Scientist: How does a nanobody grip a site made largely of loops, where acidic side chains lie among hydrophobic ones? That is the problem posed by our target, a PspA-associated domain-containing protein.

The target is: MIVRIFGDQQYRLDDDRHGPLNELDDAVVTAVERGDQAGYRERFDALLAFVRSNGTPLADDELIGSDVLLPPDDLTFDEAGREFNGEGLVPDPADA

The starting nanobody is: EVQLVESGGGLVQPGGSLRLSCAASGFSVRRLLMAWFRQAPGKEREFVAESNKLGFTVYGASVVGRFTMSRDDSKNTVYLQMNSLRAEDTAVYYCAAYGRDPSYPYTRYWGQGTLVTVSS

This is the structural model for those sequences.
């Protein structure tokens, strides 16, 4: 699975990381839906940290498409609330 | 059923412009990661552009500054505006969609492709 963080780089994650990634994505959506600004900040930071910690960075010369395109670190709560339509950014598993 | 139908391909001279369209049915383009890929004869499929539902858009290095991807949610369509075309842009261009949507339990769909030929 290929995950890009906008303004950063692409990461290759093992497919068995999809479940944990999806849970983190859902936690961000939940915080936004509840109006929980502090919870959003914490959960979005955790989502990006998970990708960076569990992913292997791809070189820019690999220029491949992403399976997930995540927003930059500085996405504010207000921007997240306007841009999420009650749904996360991580796709369903291929075999789901 | 989910469908992606590309159109707008054709023959264009170097330095010219062309706009590709990808009309979607069975899901909303607003909800998913939408992408453009291309495949030149004898080459592997190459990433061109991708845009997530939040409007963040990334371009391949070979097209950045020349191509612009956009969405029209009212028409359920994504576009690829191609300017300053070169012979090396000759390829079949594919639209792709993937992401989480409660109505569409899938990870990736591809269109059938539209041919762009850049020739003098």
């Amino acid at each position: 699975m290929i995950v890009r963080i906008f303004g950063d780089q692409q990461y290759r994650l093992d497919d068995d990381r999809h479940g944990p990634l999806n849970e983190l994505d859902d936690a961000v959506v939940t915080a936004v839906e509840r109006g929980d600004q502090a919870g959003y900040r914490e959960r979005f930071d955790a989502l990006l940290a998970f990708v960076r910690s569990n992913g292997t960075p791809l070189a820019d010369d690999e220029l491949i498409g992403s399976d997930v395109l995540l927003p930059p670190d500085d996405l504010t709560f207000d921007e997240a609330g306007r841009e999420f339509n009650g749904e996360g950014l991580v796709p369903d598993p291929a075999d789901a | 059923e989910v469908q992606l139908v590309e159109s707008g391909g054709g023959l264009v001279q170097p330095g010219g412009s062309l706009r590709l369209s990808c009309a979607a049915s069975g899901f909303s383009v607003r909800r998913l990661l939408m992408a453009w890929f291309r495949q030149a004869p004898g080459k592997e499929r190459e990433f061109v552009a991708e845009s997530n539902k939040l409007g963040f858009t990334v371009y391949g290095a070979s097209v950045v500054g020349r191509f612009t991807m956009s969405r029209d949610d009212s028409k359920n369509t994504v576009y690829l505006q191609m300017n300053s075309l070169r012979a090396e842009d000759t390829a079949v261009y594919y639209c792709a969609a993937y992401g989480r949507d409660p109505s569409y339990p899938y990870t990736r769909y591809w269109g059938q492709g539209t041919l762009v030929t850049v020739s003098s």

Colleague: The structures and binding effects here are all computed, not measured. Numbering is sequential along each chain. Swaps are always in the binder, and residues with three-letter names are the target's unless stated otherwise. Each design is built on and compared with the parent, the best so far.

Scientist: Take leucine 54 to glycine, in CDR2. The leucine rests against target Pro71, Glu83, Phe84 and Leu89. Better binder, worse or equivalent?

Colleague: Predicted better, so this becomes the parent. Glycine only grazes Arg82 and Glu83, but binder Asn52 now hydrogen-bonds to Glu83, and binder Phe56 packs against it. Removing the side chain probably lets these neighbours settle closer.

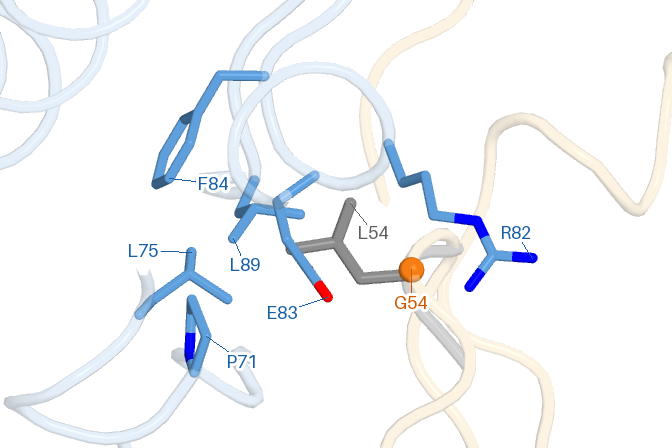
Leucine 54 to glycine near Glu83 and Leu89, with the old side chain gray, the new residue orange and target residues blue. Dashes in these pictures mark polar contacts in a single prediction; only those that persist from model to model count as bonds in the text.

Scientist: Imagine phenylalanine 56 to leucine with valine 58 to proline, both in CDR2. The ring covers Phe6, Pro71, Pro72, Leu75 and Glu83; the valine touches Arg4, Phe6 and Leu69. How would affinity compare?

Colleague: Predicted affinity is far lower. No reliable pose emerges, though proline may distort the backbone while leucine covers less surface.

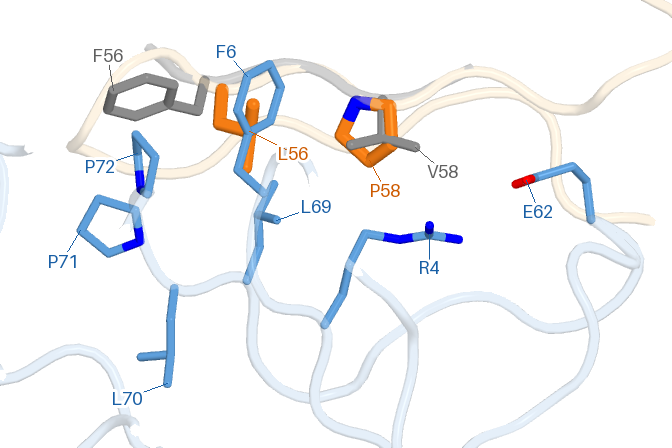
Phenylalanine 56 to leucine and valine 58 to proline, overlaid on the parent's pose near Arg4, Phe6 and Pro71.

Scientist: Phenylalanine 56 to alanine removes that same ring, while proline 102 to serine changes a CDR3 contact with Glu87. Stronger or weaker?

Colleague: Far weaker in the prediction, with no dependable placement. Alanine probably leaves the hydrophobic patch bare, but either swap could be responsible.

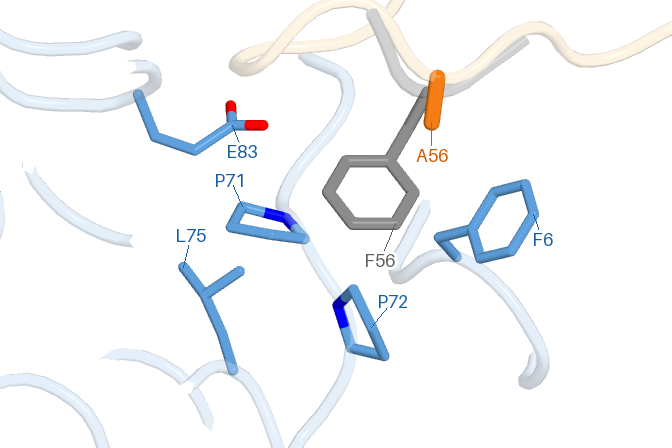
Phenylalanine 56 to alanine, overlaid on the parent's pose near Phe6, Pro71 and Leu75.

Scientist: How does glycine 54 to proline, beside Arg82 and Glu83, alter the interaction?

Colleague: The modelled interaction is greatly diminished, and the pose is uncertain. This turn may need glycine's small size or backbone freedom, and proline offers neither.

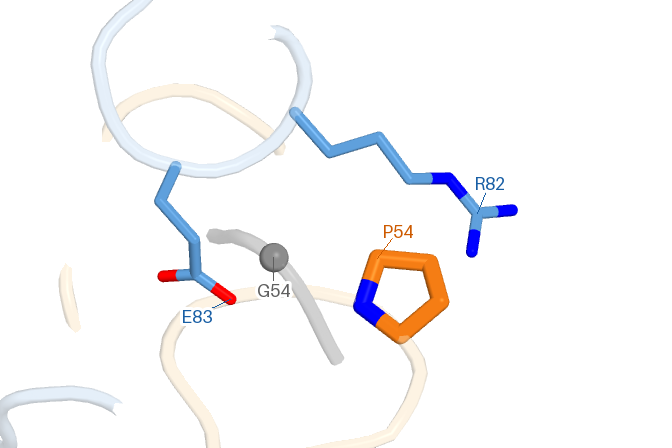
Glycine 54 to proline, overlaid on the parent's pose near Arg82 and Glu83.

Scientist: Does valine 58 to tyrosine with tyrosine 98 to valine enhance binding? The former touches Arg4, Phe6 and Leu69; the latter, in CDR3, brushes Asp67.

Colleague: Yes, predicted binding improves, and both swaps carry forward. The new tyrosine lies against Arg4, the valine against Asp67. The pose shifts, bringing binder Leu32 onto Pro91 and binder Arg100 onto Val90. Aromatic rings pair well with arginine, but the gain could come from either swap.

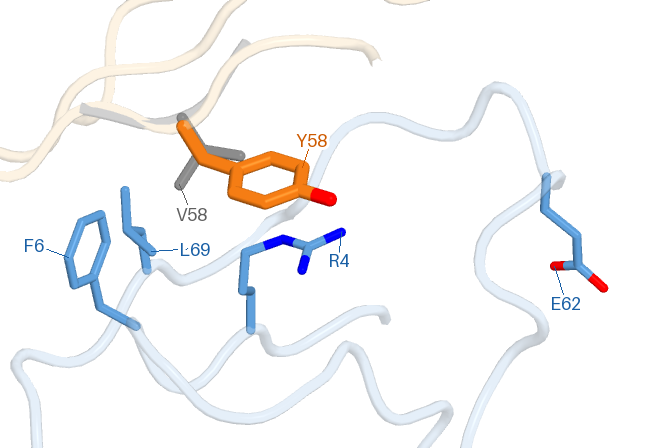
Valine 58 to tyrosine near Arg4, Phe6 and Leu69.

Scientist: Evaluate glycine 54 to asparagine, by Arg82 and Glu83, with valine 98 to arginine, on Asp67.

Colleague: A far worse binder by prediction, with no trustworthy pose. Arginine might seem to suit aspartate, but added bulk at either position may disrupt the fit.

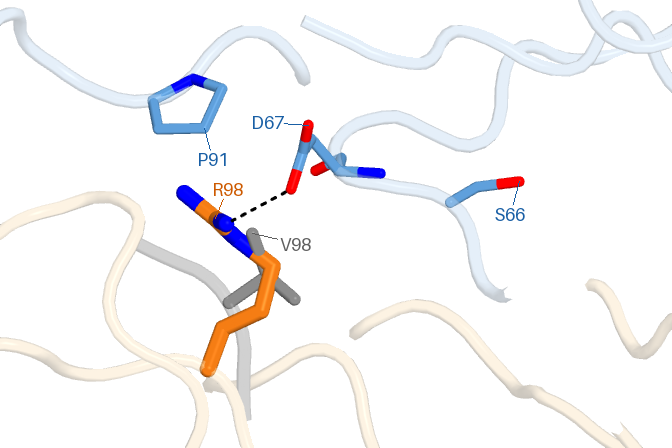
Valine 98 to arginine near Ser66, Asp67 and Pro91.

Scientist: Imagine lysine 53 to glutamate with glycine 99 to arginine. The CDR2 lysine hydrogen-bonds to Asn85 and the Gly88 backbone and leans on Leu89; the CDR3 glycine skims Pro91 and Pro93. What happens to affinity?

Colleague: It is computed to be much lower. Glutamate keeps only the Asn85 bond, arginine finds no stable partner, and neighbouring contacts with Val90 and Pro91 go. Negative charge plausibly sits badly beside this acidic stretch, though its effect isn't isolated.

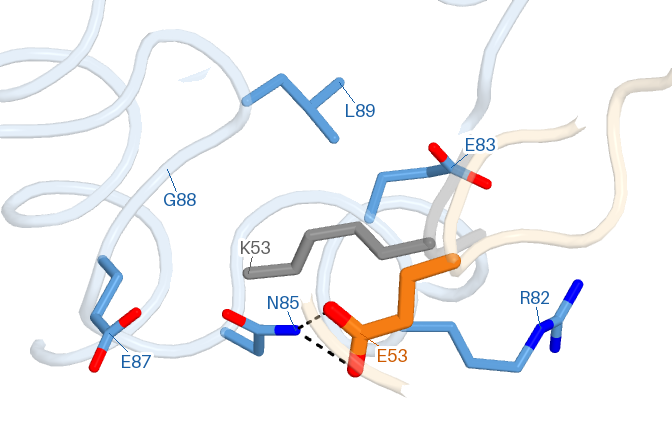
Lysine 53 to glutamate near Asn85, Glu87 and Leu89.

Scientist: Now pair phenylalanine 56 to leucine, on the Phe6 patch, with tyrosine 106 to arginine. That CDR3 tyrosine touches Met1, Asp67, Val68 and Val90 and hydrogen-bonds to His18. Stronger or weaker?

Colleague: Weaker, as modelled. In a shifted pose, leucine reaches Leu69 but loses Pro72, Leu75 and Glu83. Arginine forms a salt bridge with Asp15, which apparently cannot repay the packing lost at both positions.

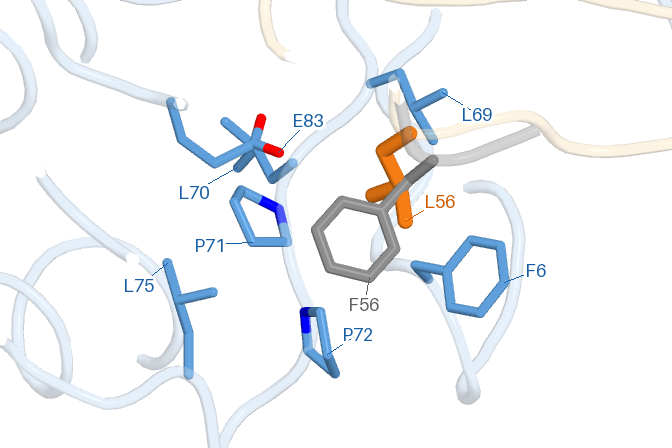
Phenylalanine 56 to leucine near Phe6, Leu69 and Pro71.

Scientist: What do leucine 33 to phenylalanine and glycine 99 to threonine do to the interaction? The CDR1 leucine lies along Ser66 through Leu69, the glycine near Pro91 and Pro93.

Colleague: They sharply diminish it in the prediction. The pose moves, phenylalanine misses Val68, and threonine holds nothing steadily. Binder Arg100 gains salt bridges to Asp25 and Asp26, but packing is lost elsewhere, suggesting the larger residues unseat the binder.

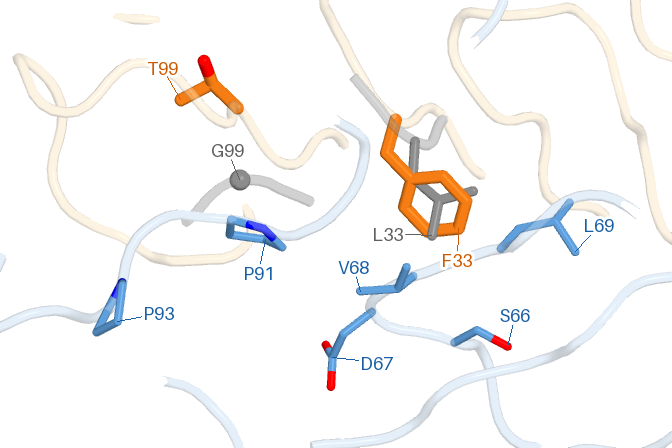
Leucine 33 to phenylalanine and glycine 99 to threonine near Asp67, Leu69 and Pro91.

Scientist: Does leucine 32 to tryptophan with threonine 57 to tyrosine enhance binding? The CDR1 leucine sits on Pro91 and Pro93; the CDR2 threonine just reaches Phe6.

Colleague: No, expected binding drops steeply. The binder shifts, tryptophan loses both prolines, and tyrosine still hardly meets Phe6. Tryptophan may be too large for that spot.

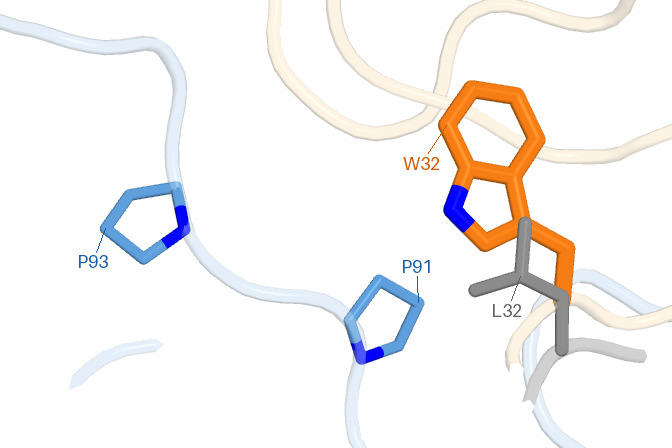
Leucine 32 to tryptophan near Pro91 and Pro93.

Scientist: Evaluate glycine 54 to lysine, beside Arg82 and Glu83, with tyrosine 109 to valine, where CDR3 meets Pro93.

Colleague: Predicted far worse. Without a credible pose, contacts cannot explain it, although crowding at 54 would fit the earlier designs.

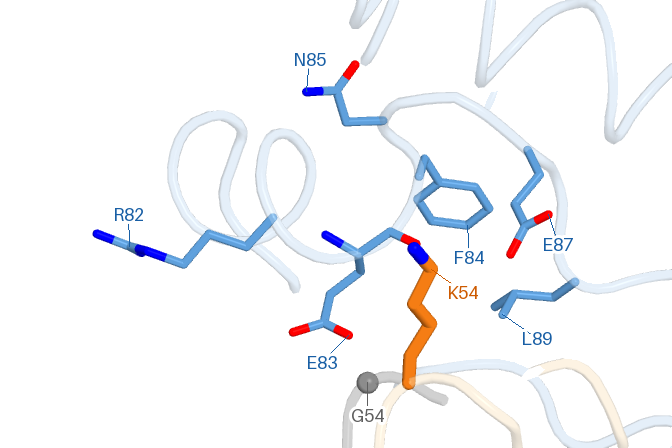
Glycine 54 to lysine near Arg82, Glu83 and Glu87.

Scientist: Suppose we combine glycine 55 to asparagine and arginine 108 to serine. The CDR2 glycine grazes Glu83; the CDR3 arginine bonds to the Ser66 backbone and forms a salt bridge with Asp67. How does affinity compare?

Colleague: Computed affinity is lower. Asparagine's backbone hydrogen-bonds to Glu83, but serine has no lasting contact. Losing the charge pair probably outweighs the new bond.

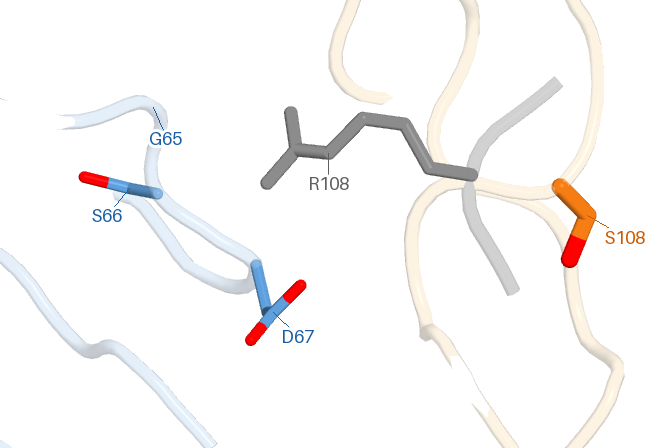
Arginine 108 to serine near Ser66 and Asp67.

Scientist: Leucine 32 to methionine, on Pro91 and Pro93, comes with glycine 54 to lysine, by Arg82 and Glu83. Stronger or weaker?

Colleague: Much weaker, by prediction. Methionine moves to Ala94. Lysine bonds to the Asn85 backbone and pairs with Glu87, while binder Arg31 loses its own Glu87 bridge and packing on Ile64 and Asp67 slips. The new contacts seem to come at the expense of existing ones.

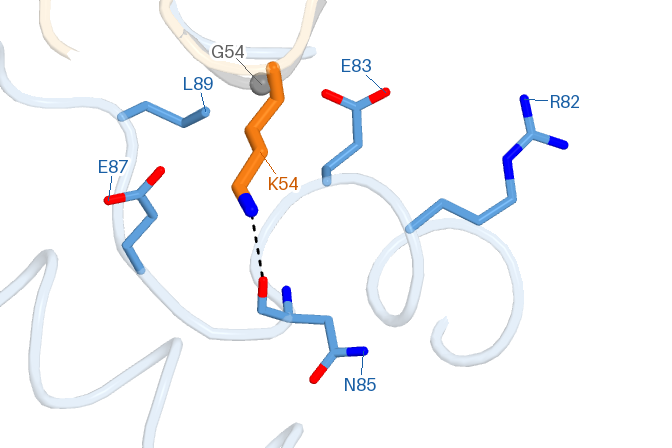
Glycine 54 to lysine near Asn85 and Glu87, with the parent overlaid on the new pose.

Scientist: How do arginine 100 to glutamine and tyrosine 106 to histidine alter the interaction? Both CDR3 residues touch His18 and Val90; the arginine also bonds to Asn22, and the tyrosine reaches Met1, Asp67 and Val68.

Colleague: The modelled interaction is diminished. Glutamine touches only Pro91 and histidine only Met1, so reduced coverage is the likely cause.

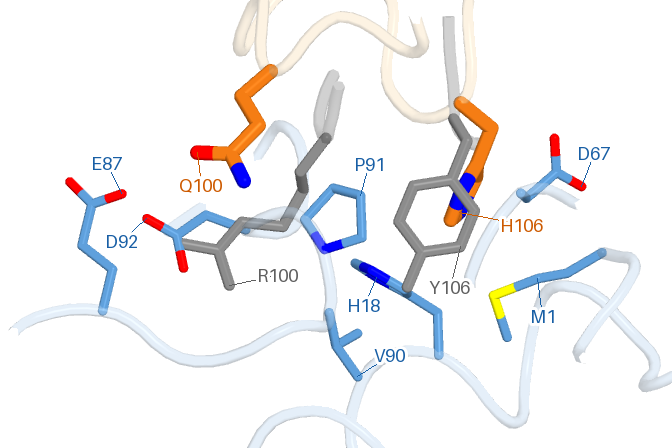
Arginine 100 to glutamine and tyrosine 106 to histidine near Met1, His18 and Val90.

Scientist: Does binding improve with leucine 33 to valine, along Ser66 through Leu69, plus phenylalanine 56 to serine, on the Phe6 patch?

Colleague: No, it is predicted to fall greatly, and no convincing pose remains. Shrinking both side chains probably removes too much hydrophobic contact.

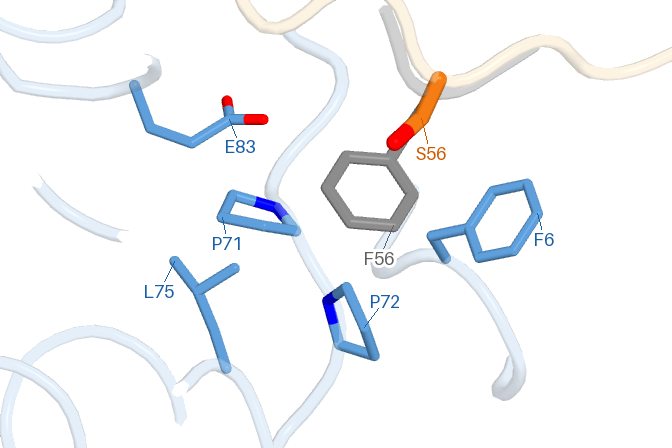
Phenylalanine 56 to serine, overlaid on the parent's pose near Phe6, Pro71 and Leu75.

Scientist: Evaluate arginine 31 to proline with valine 98 to methionine. The CDR1 arginine pairs with Glu87 and bonds to the Asp95 backbone; the valine touches Asp67.

Colleague: A better predicted binder, and the new parent. Proline makes no steady contact, but the pose shifts: methionine reaches Pro91, binder Tyr106 moves onto Glu87 and Pro91, and binder Lys53 bonds to the Asn85 backbone. A closer fit to this loop may outweigh the lost salt bridge, though neither swap can be credited alone.

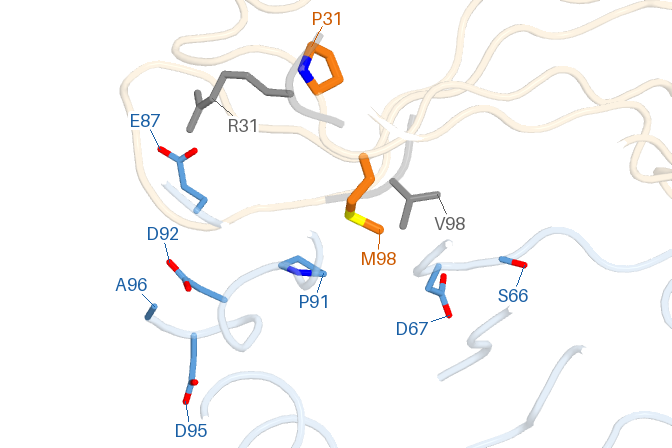
Arginine 31 to proline and valine 98 to methionine near Asp67, Glu87 and Pro91.

Scientist: Imagine glycine 54 to leucine, beside Arg82 and Glu83, with glycine 99 to alanine, which currently has no steady partner. Higher affinity or lower?

Colleague: Far lower, as computed. Leucine regains Pro71, Glu83 and Leu89, while alanine adds no contact. Binder Asn52 loses its Glu83 bond and binder Lys53 its Asn85 backbone bond, suggesting that leucine displaces its neighbours.

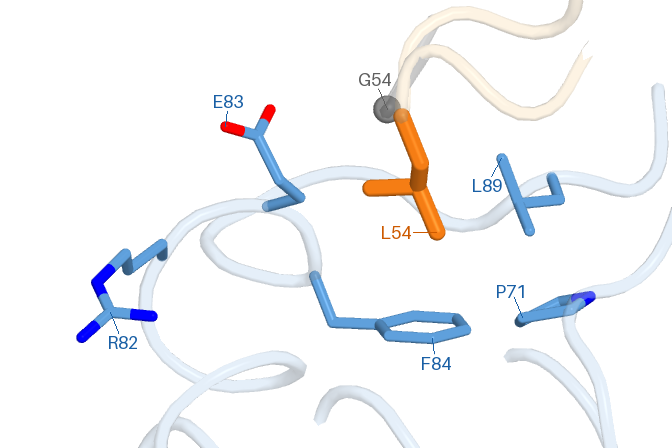
Glycine 54 to leucine near Pro71, Glu83 and Leu89.

Scientist: And serine 51 to histidine, where CDR2 brushes Leu69, together with glycine 54 to leucine, by Arg82 and Glu83? Stronger or weaker?

Colleague: Predicted much weaker. Histidine finds no firm contact, and leucine recovers its original packing, but the same hydrogen bonds disappear. That again points to bulk at 54, though histidine may contribute.

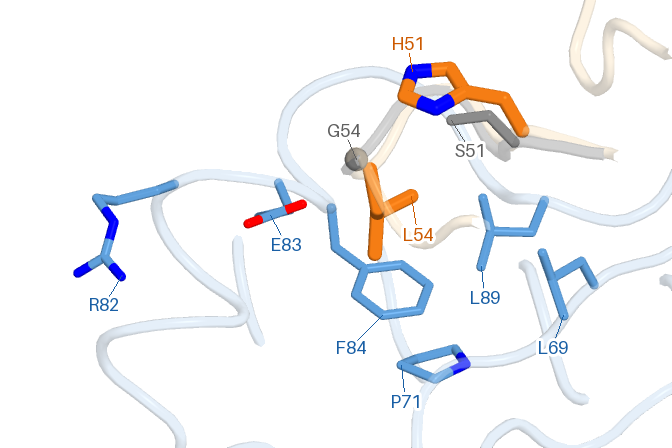
Glycine 54 to leucine and serine 51 to histidine near Leu69, Glu83 and Phe84.

Scientist: Which design is best overall?

Colleague: The one carrying arginine 31 to proline, leucine 54 to glycine, valine 58 to tyrosine and tyrosine 98 to methionine. It is predicted to bind far better than the start, with a confidently modelled interface.

Its sequence is: EVQLVESGGGLVQPGGSLRLSCAASGFSVRPLLMAWFRQAPGKEREFVAESNKGGFTYYGASVVGRFTMSRDDSKNTVYLQMNSLRAEDTAVYYCAAMGRDPSYPYTRYWGQGTLVTVSS

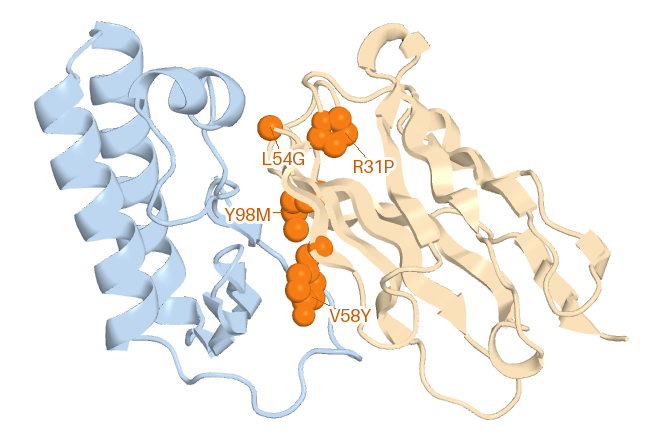
The final complex, with the target pale blue, the binder pale orange and side chains that differ from the start as orange spheres.

Scientist: So what does this target want from a binder?

Colleague: The predictions favor a close-fitting CDR2. The binder's aromatic Phe56 covers the patch around target Phe6 and Pro71, while its Gly54 appears to leave room for its Asn52 and Lys53 to hydrogen-bond with target Glu83 and Asn85. Along target Leu63 to Leu69, they favor the binder's hydrophobic Leu33 and Phe47, hydrogen bonds from its Glu50, and its positive Arg108 opposite target Asp67. Binder Tyr58 on Arg4 and binder Met98 on Pro91 are also favored, though each comes with another swap.

They disfavor replacing glycine at 54 and, on evidence from paired swaps, shrinking 56, enlarging 32, 33 or 99, making 53 acidic, or replacing tyrosine 106. Although the target is acidic, a new salt bridge is not expected to rescue a design that loses its packing.